User: The target is a CMP/dCMP-type deaminase domain-containing protein from metagenomes.
Target sequence: MSLFNNDDNSSNEEFFMKKACHLANENVLLGGGPFGCIITDNNDFIIGEGSNLVTLKNDPTLHAEIVAIRDACKKLKTFNLSGSTLYTSCEPCPMCLSAIYWARIDKVFYGNTRGDAKAIGFDDDFIYEEIGKKLDERKLQMVQVCENSAKKSFKLWCEKENKIKY
Starting binder: MNWDSPEGLRFQLRAWRYARRLAKAVRESSDDPDERRRLARSIVSLAEFLSDVGLFARNPELRRRLARAAERLGREAERRGFLELLR

Backbone model:
């Protein structure tokens, strides 16, 4: 009965990555994109899961990583996932990578690469190119207006005591 | 995934080990609300996964071991008062 020996040639990272990949596979069968994500705490227990729900929920932000972060934060009643590790079936796009930073996630494991995703029609090259440009050089027009009105909320924030910083 | 391949069997063994480790953590858990919320989320995730394994895995020893691990986790969760958190 060697299957239950304590000798183990695979790592916890492999297990969690395969779980994320399993979510991706199931999601394709359900009609969603081929992406899955698992988040673990610093004791290697799963605290969040996600699959791509973009088409299923008509929400362009619901990539697997975003869904998993929202799941973990909602269930744990927190916006800070410090100490956690994210396992995703595919290298995060710029939106998801930014969300991972805001969540304070410490480490990311990924399976498929950006190039692998591009090869099957999930291409984020344009986003990467645009982020690297100055604001006035981007194809997306961005115009600053009402600076004085906009500053009021920042003034209120700075004057507020006992605020929750993030 | 081919559940009966060497890779699939190793994945199931890892799930069994994870289930046992989670059951221990639940048994030994403190009253800290944050810890309990994390463990509650982990219990739900594992329960859902083990249900899927039960539908598709064919190895009789692994199926029995996984079922017993799920039962043990359920008993520890009940003993430690996790039923409210799992709703």
């Amino acid at each position: 009965m060697s299957l239950f020996n304590n000798d183990d040639n695979s790592s916890n990272e492999e297990f969690f990555m395969k779980k994320a990949c399993h979510l991706a596979n199931e999601n394709v069968l359900l009609g969603g994109g081929p992406f899955g994500c698992i988040i673990t705490d610093n004791n290697d227990f799963i605290i969040g899961e996600g699959s791509n729900l973009v088409t299923l929920k008509n929400d362009p932000t619901l990539h697997a990583e975003i869904v998993a972060i929202r799941d973990a934060c909602k269930k744990l009643k927190t916006f800070n996932l410090s100490g956690s590790t994210l396992y995703t079936s595919c290298e995060p796009c710029p939106m998801c990578l930014s969300a991972i930073y805001w969540a304070r996630i410490d480490k990311v494991f990924y399976g498929n690469t950006r190039g692998d995703a591009k090869a099957i029609g999930f291409d984020d090259d344009f986003i990467y190119e645009e982020i690297g440009k100055k604001l006035d050089e981007r194809k997306l027009q961005m115009v600053q207006v009402c600076e004085n009105s906009a500053k009021k909320s920042f003034k209120l924030w700075c004057e507020k005591e006992n605020k929750i910083k993030y | 995934m081919n559940w009966d391949s060497p890779e699939g069997l190793r994945f199931q063994l890892r799930a069994w080990r994870y289930a046992r480790r989670l059951a221990k953590a639940v048994r030994e858990s403190s009253d800290d609300p944050d810890e309990r919320r994390r463990l509650a989320r982990s219990i739900v995730s594992l329960a859902e996964f083990l249900s899927d394994v039960g539908l598709f895995a064919r190895n009789p020893e692994l199926r029995r071991r996984l079922a017993r691990a799920a039962e043990r986790l359920g008993r520890e969760a009940e003993r430690r008062g996790f039923l409210e958190l799992l709703r």

Advisor: All the structures and binding effects discussed here come from computation rather than measurement.

User: Binder Arg17 hydrogen-bonds to the target's Asn6 backbone. Binder Arg41 lies against target Ile47 and Lys75 and forms a salt bridge with Asp71. Is R17N+R41L a predicted improvement over the starting baseline?

Advisor: No, it's a large step backward, with no reliable bound structure predicted. Losing the Asp71 salt bridge may hurt, but either change could be responsible.

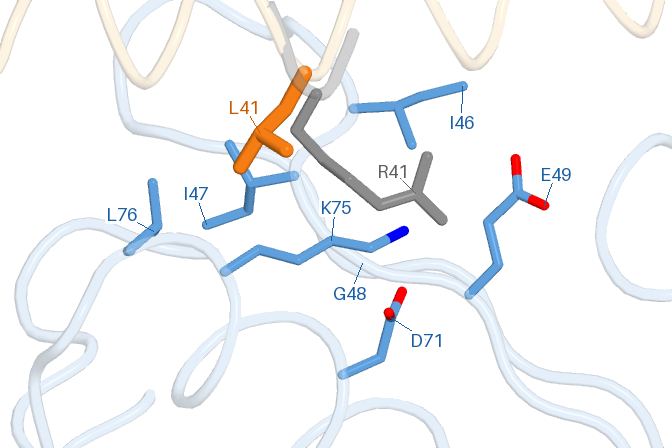
R41L near target Ile47, Asp71 and Lys75, with the old side chain gray, the new one orange and target residues blue. Dashes in these pictures mark polar contacts in a single prediction; some don't hold up in repeat predictions, and the text doesn't count them.

User: Binder Arg10 grazes target Glu14, and binder Leu22 rests on target Phe45. Does R10I+L22I make the binder stickier?

Advisor: No, it's predicted to be much less sticky, and its placement is uncertain. Isoleucine branches close to the backbone, which may suit this helix poorly at either position.

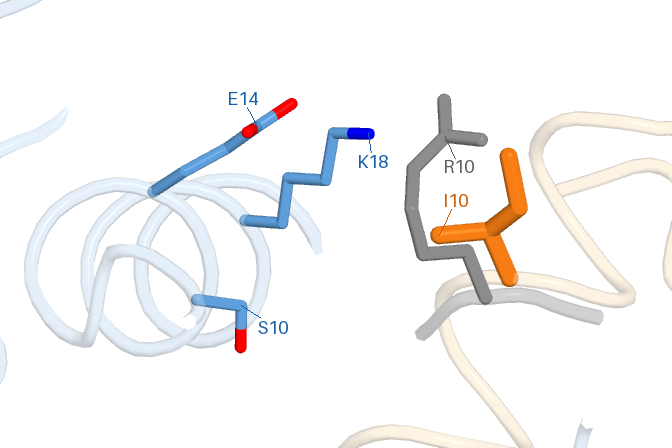
R10I beside target Ser10, Glu14 and Lys18.

User: The binder's Phe11 sits against target Phe15, Lys18 and Lys19, and its Phe49 also meets that Lys19. Does F11Y+F49D cost us any binding?

Advisor: Yes, predicted binding is lost. Binder Tyr11 keeps the same partners, and binder Asp49 forms a salt bridge with target Lys19. That charge pair may not repay the lost aromatic packing, or the added hydroxyl may be unwelcome.

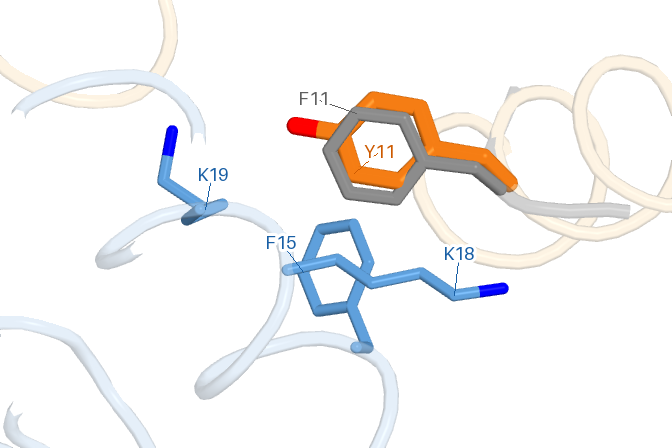
F11Y among target Phe15, Lys18 and Lys19.

User: Binder Arg38 pairs with target Asp41 and touches Ile47 and Leu76, while binder Arg65 leans on target Phe4. Does R38K+R65F improve on the baseline?

Advisor: No, the prediction is far worse and gives no dependable complex. Lysine keeps the charge but may lack the reach of arginine, though R65F could also be the cause.

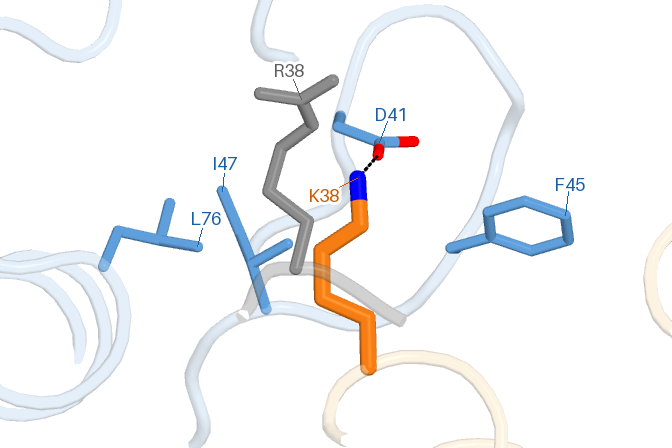
R38K with target Asp41, Phe45, Ile47 and Leu76.

User: Binder Ser45 touches target Ile46 and hydrogen-bonds to Glu49. The binder's Asn59 has no steady partner, and its Glu61 meets target Phe4. Is S45Y+N59E+E61R stickier?

Advisor: No, it's computed to be far less sticky, with no clear docking position. Tyrosine may be too bulky for the serine's place, but the changes can't be separated.

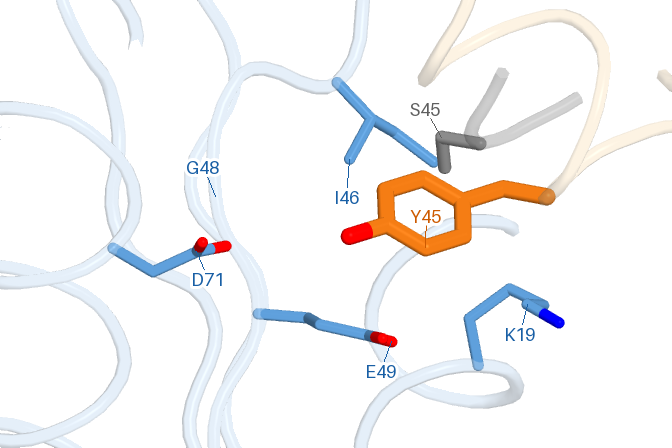
S45Y near target Lys19, Ile46 and Glu49.

User: Binder Trp16 rests on target Phe4, and binder Arg41 pairs with target Asp71. Is there a binding cost to W16Y+R41K?

Advisor: Yes, a large predicted one. Both changes are conservative, and without a trustworthy bound structure the contacts don't explain the loss.

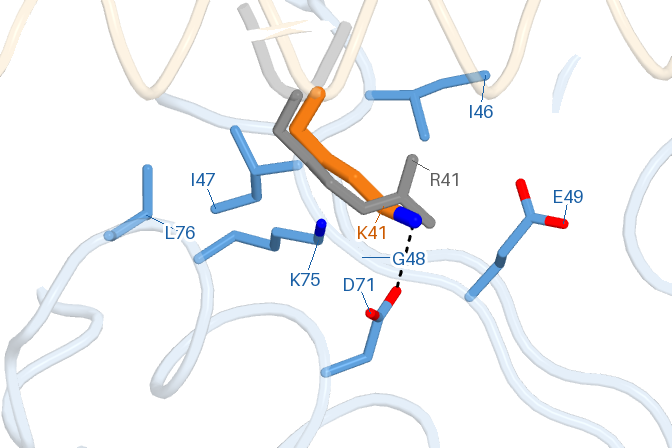
R41K near target Ile47, Asp71 and Lys75.

User: The binder's Leu22 and Arg65 contact target Phe45 and Phe4, respectively. Is L22R+R65S an improvement?

Advisor: No, it's modelled as a big step backward, with no settled binding mode. A charged group may fit poorly against target Phe45, and serine offers little surface for packing.

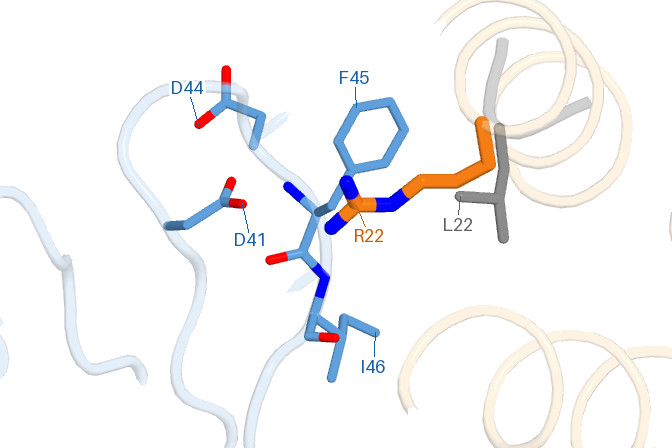
L22R, laid onto the baseline's pose, near target Asp41, Asp44 and Phe45.

User: Binder Arg17 bonds to the backbone of target Asn6, and binder Ser42 to that of target Ile46. Does R17F+S42T make the binder stickier?

Advisor: No, it's expected to be much less sticky, and it can't be placed reliably. Phenylalanine can't supply the arginine's hydrogen bond, and threonine's extra methyl may crowd a spot where the backbones meet.

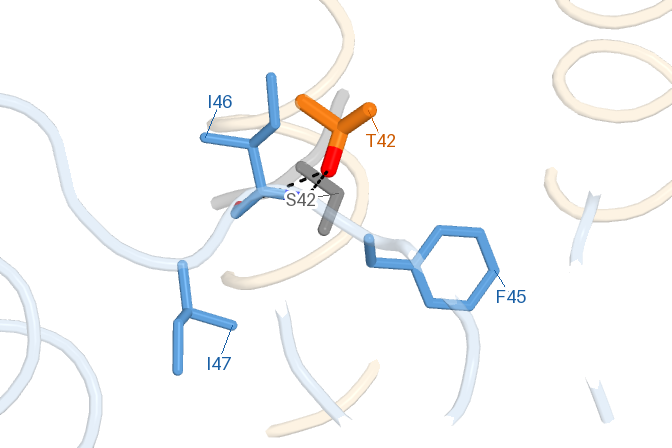
S42T beside target Phe45, Ile46 and Ile47.

User: Binder Trp3 lies on target His22, and binder Arg10 only brushes target Glu14. Does W3F+R10F cost anything?

Advisor: Yes, computed binding drops. Binder Phe3 hardly reaches target His22, and binder Phe10 stays marginal at target Glu14. The smaller ring at position 3 probably gives up packing that nothing replaces.

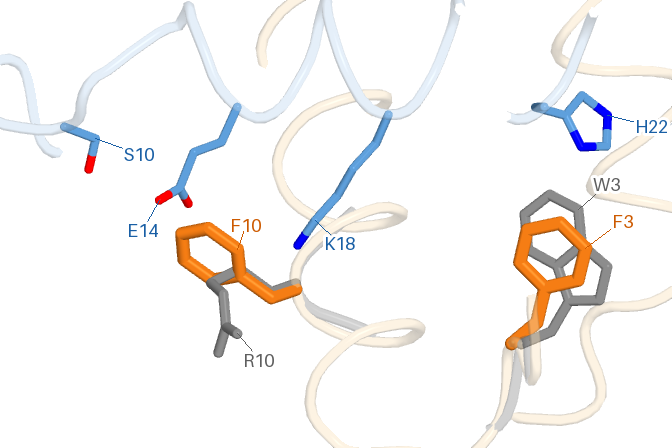
W3F and R10F with target Ser10, Glu14, Lys18 and His22.

User: Binder Arg21 hydrogen-bonds to the target backbone at Asn43 and Asp44. The binder's Leu22 touches target Phe45, and its Arg38 pairs with target Asp41. Does R21Q+L22S+R38I beat the baseline?

Advisor: No, it falls far behind, and no convincing complex is predicted. All the old side chains engage the same target loop, so polar and nonpolar contacts there may weaken together.

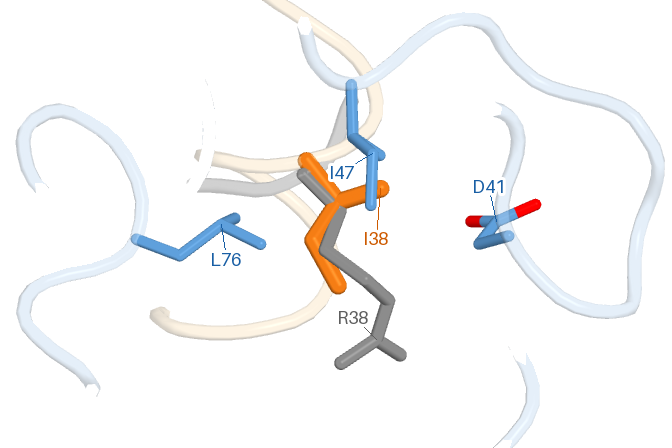
R38I near target Asp41, Ile47 and Leu76.

User: Binder Phe11 nestles among target Phe15, Lys18 and Lys19, while binder Asn59 has no lasting contact. Is F11W+N59L stickier?

Advisor: No, far less sticky in the prediction, with the bound arrangement unresolved. Tryptophan may overfill the site, or leucine may disturb the binder's own loop.

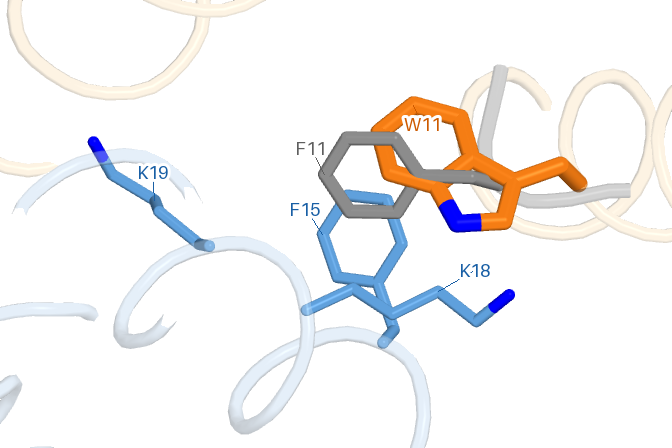
F11W beside target Phe15, Lys18 and Lys19.

User: Binder Arg21 contacts target Asn43, Asp44 and Phe45, and binder Phe49 lies along target Lys19. Does R21T+F49L cost us binding?

Advisor: Yes, the predicted loss is large, and the new contacts can't be assigned. Both replacements are smaller and may fall short of their partners.

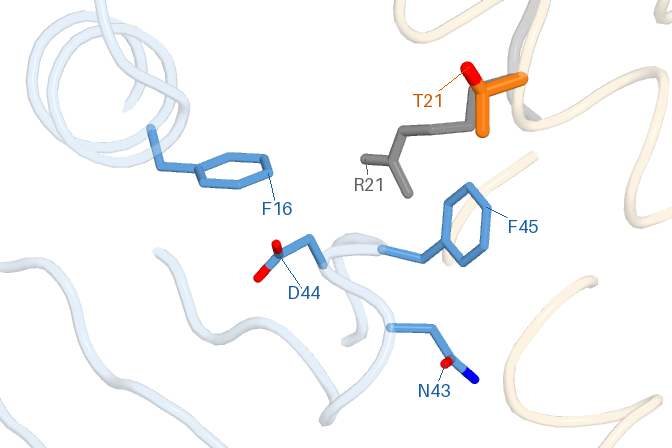
R21T, superimposed on the baseline's pose, with target Phe16, Asn43, Asp44 and Phe45.

User: Binder Trp16 rests on target Phe4, and binder Asp52 just reaches target His22. Is W16E+D52E an improvement?

Advisor: Yes, a predicted improvement, and it becomes the baseline. Binder Glu16 has no steady target contact, but binder Glu52 lies against target His22 and hydrogen-bonds to it. The extra methylene plausibly supplies the needed reach, despite the like charge of target Glu26 nearby. W16E may contribute too.

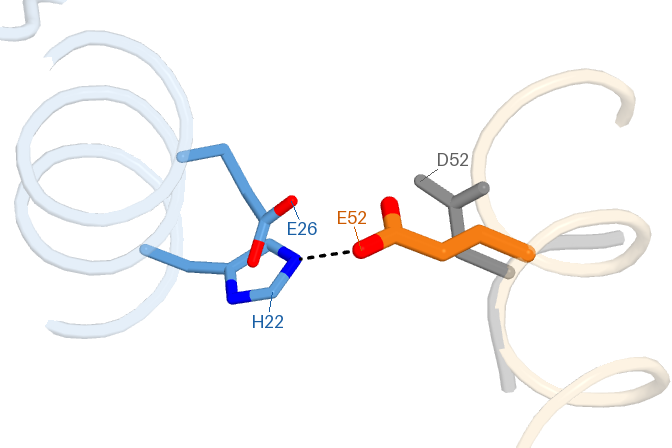
D52E with target His22 and Glu26.

User: Binder Arg14 now hydrogen-bonds to target Ser10, pairs with Glu14, touches Phe15 and sits near the positive Lys18. Binder Ser29 and Leu46 have no stable target contacts. Does R14D+S29R+L46M make it stickier?

Advisor: Yes, it's predicted to be stickier, and these changes join the baseline. Binder Asp14 and Met46 touch target Phe15, and binder Arg29 lies on target Phe45. Fuller coverage of those rings may help, as may removing a positive charge near target Lys18.

Other contacts shift too. Binder Phe11 gains target His22, binder Leu39 gains target Phe45, and binder Tyr18 trades that ring for a hydrogen bond to the target's Asp44 backbone. Salt bridges from binder Glu7 and Arg17 to target Lys18 and Asp8, respectively, disappear.

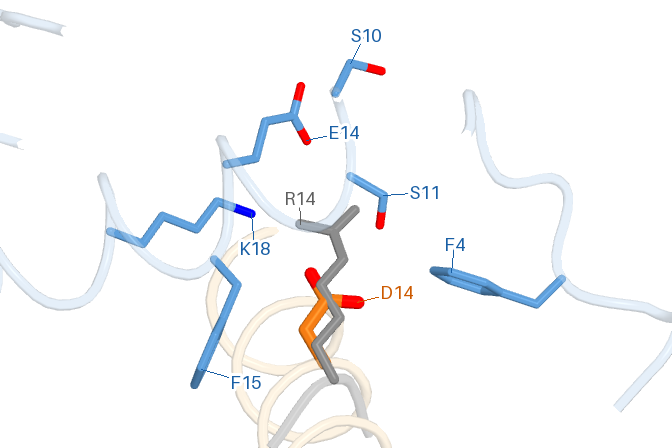
R14D near target Ser10, Glu14, Phe15 and Lys18.

User: Binder Tyr18 sits against target Phe15, Phe16 and Ile46, and bonds to the backbone of Asp44 and Ile46. Binder Ser42 also bonds to that Ile46 backbone. Does Y18F+S42A cost anything?

Advisor: Yes, a great deal of predicted binding. Binder Phe18 touches target Asn12, Phe15 and Phe16 but loses the hydrogen bonds. Binder Ala42 meets target Phe45 and keeps only its main-chain bond to Ile46, while binder Phe11 loses target His22. Each change removes a hydroxyl, suggesting that at least one of them is an important anchor to the target backbone.

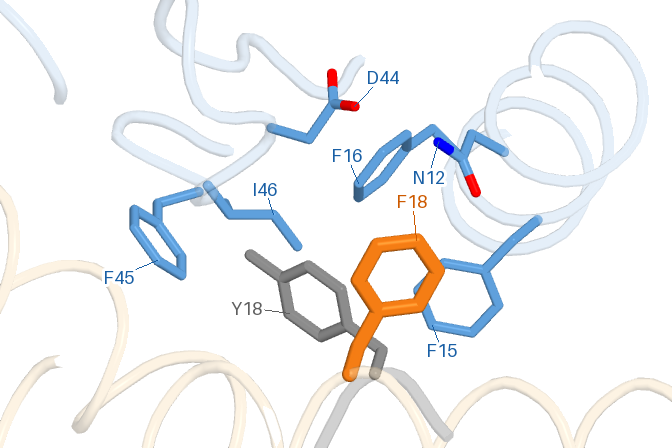
Y18F among target Phe15, Phe16, Asp44 and Ile46.

User: Binder Phe11, Ala15 and Tyr18 all contact target Phe15. Does F11L+A15L+Y18L improve on the baseline?

Advisor: No, it's a major predicted setback, with no credible docked structure. Hydrophobicity alone seems insufficient: leucine lacks the flat rings and the hydroxyl, and may crowd the alanine's place.

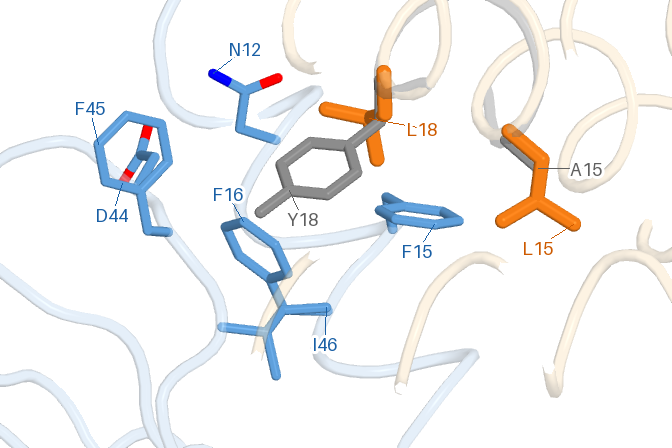
Y18L and A15L, laid onto the baseline's pose, near target Phe15, Phe16 and Ile46.

User: Binder Glu35 has no steady target partner, and binder Glu48 sits near the target's negative Glu49. Is E35V+E48R stickier?

Advisor: Yes, it's computed to be stickier and becomes the baseline. Neither new side chain makes a lasting target contact, and binder Arg38 loses its packing against target Asp41 while keeping the salt bridge. Relief of repulsion from target Glu49 is a plausible reason, though E35V may also matter.

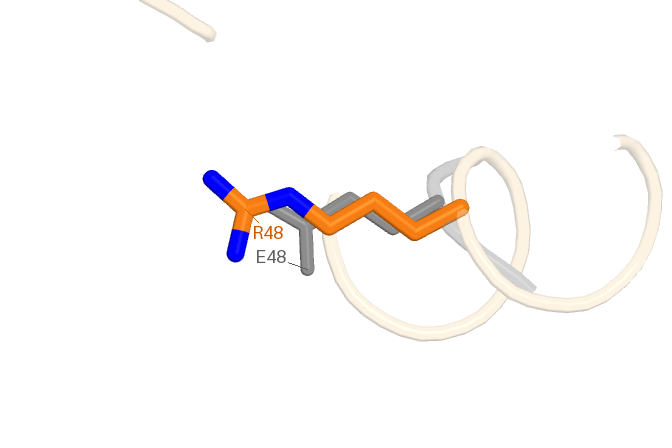
E48R on the binder, with no target residue close enough to draw.

User: Binder Arg41 now pairs with target Glu49 and Asp71 and lies against Ile47 and Lys75. Binder Glu52 bonds to target His22, near Glu26. Does R41K+E52N cost us binding?

Advisor: Yes, predicted binding is lost. Binder Lys41 keeps the salt bridges but leaves target Lys75, and binder Asn52 bonds to target Glu26 instead of His22. Binder Leu22 also slips off target Phe45. Arginine's shape may matter beyond its charge, which would fit W16Y+R41K, but neither variant isolates it.

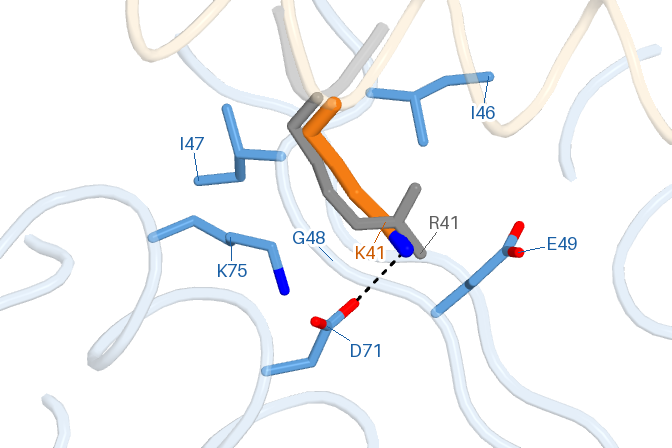
R41K with target Ile47, Gly48, Glu49, Asp71 and Lys75.

User: Which design comes out best overall?

Advisor: The one carrying R14D+W16E+S29R+E35V+L46M+E48R+D52E. It's predicted to bind far better than the start, with a confidently modelled interface.

Its sequence: MNWDSPEGLRFQLDAERYARRLAKAVRERSDDPDVRRRLARSIVSMARFLSEVGLFARNPELRRRLARAAERLGREAERRGFLELLR

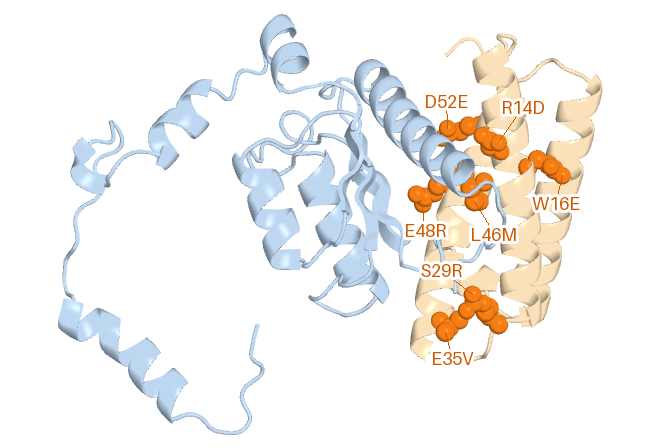
The whole final complex, with the target pale blue, the binder pale orange and side chains that differ from the start as orange spheres.

User: What does this target want from a binder?

Advisor: Every variant combines changes, so individual roles are inferred. The predictions favor covering the target's aromatic rings: binder Phe11, a small Ala15, Tyr18 and Met46 around target Phe15, and binder Leu22, Ala25, Arg29 and Leu39 around target Phe45. Aromatic binder residues Trp3 and Phe49 add packing on the target helix bearing Lys19 and His22.

They also favor well-placed polar groups. Binder Tyr18 and Ser42 offer hydroxyls to the target backbone around Ile46, and a compact binder Ser45 bonds to target Lys19 and Glu49. Long side chains reach the other partners: binder Arg38 to target Asp41, binder Arg41 to target Glu49 and Asp71, and binder Glu52 to target His22.

In the binder, the predictions argue against stripping those hydroxyls, adding bulk at 15, 42 or 45, resizing Phe11, making 22 polar, or shortening the arginines at 21, 38 and 41. They also lean against like charges facing the target, such as a positive residue at 14 or a negative one at 48.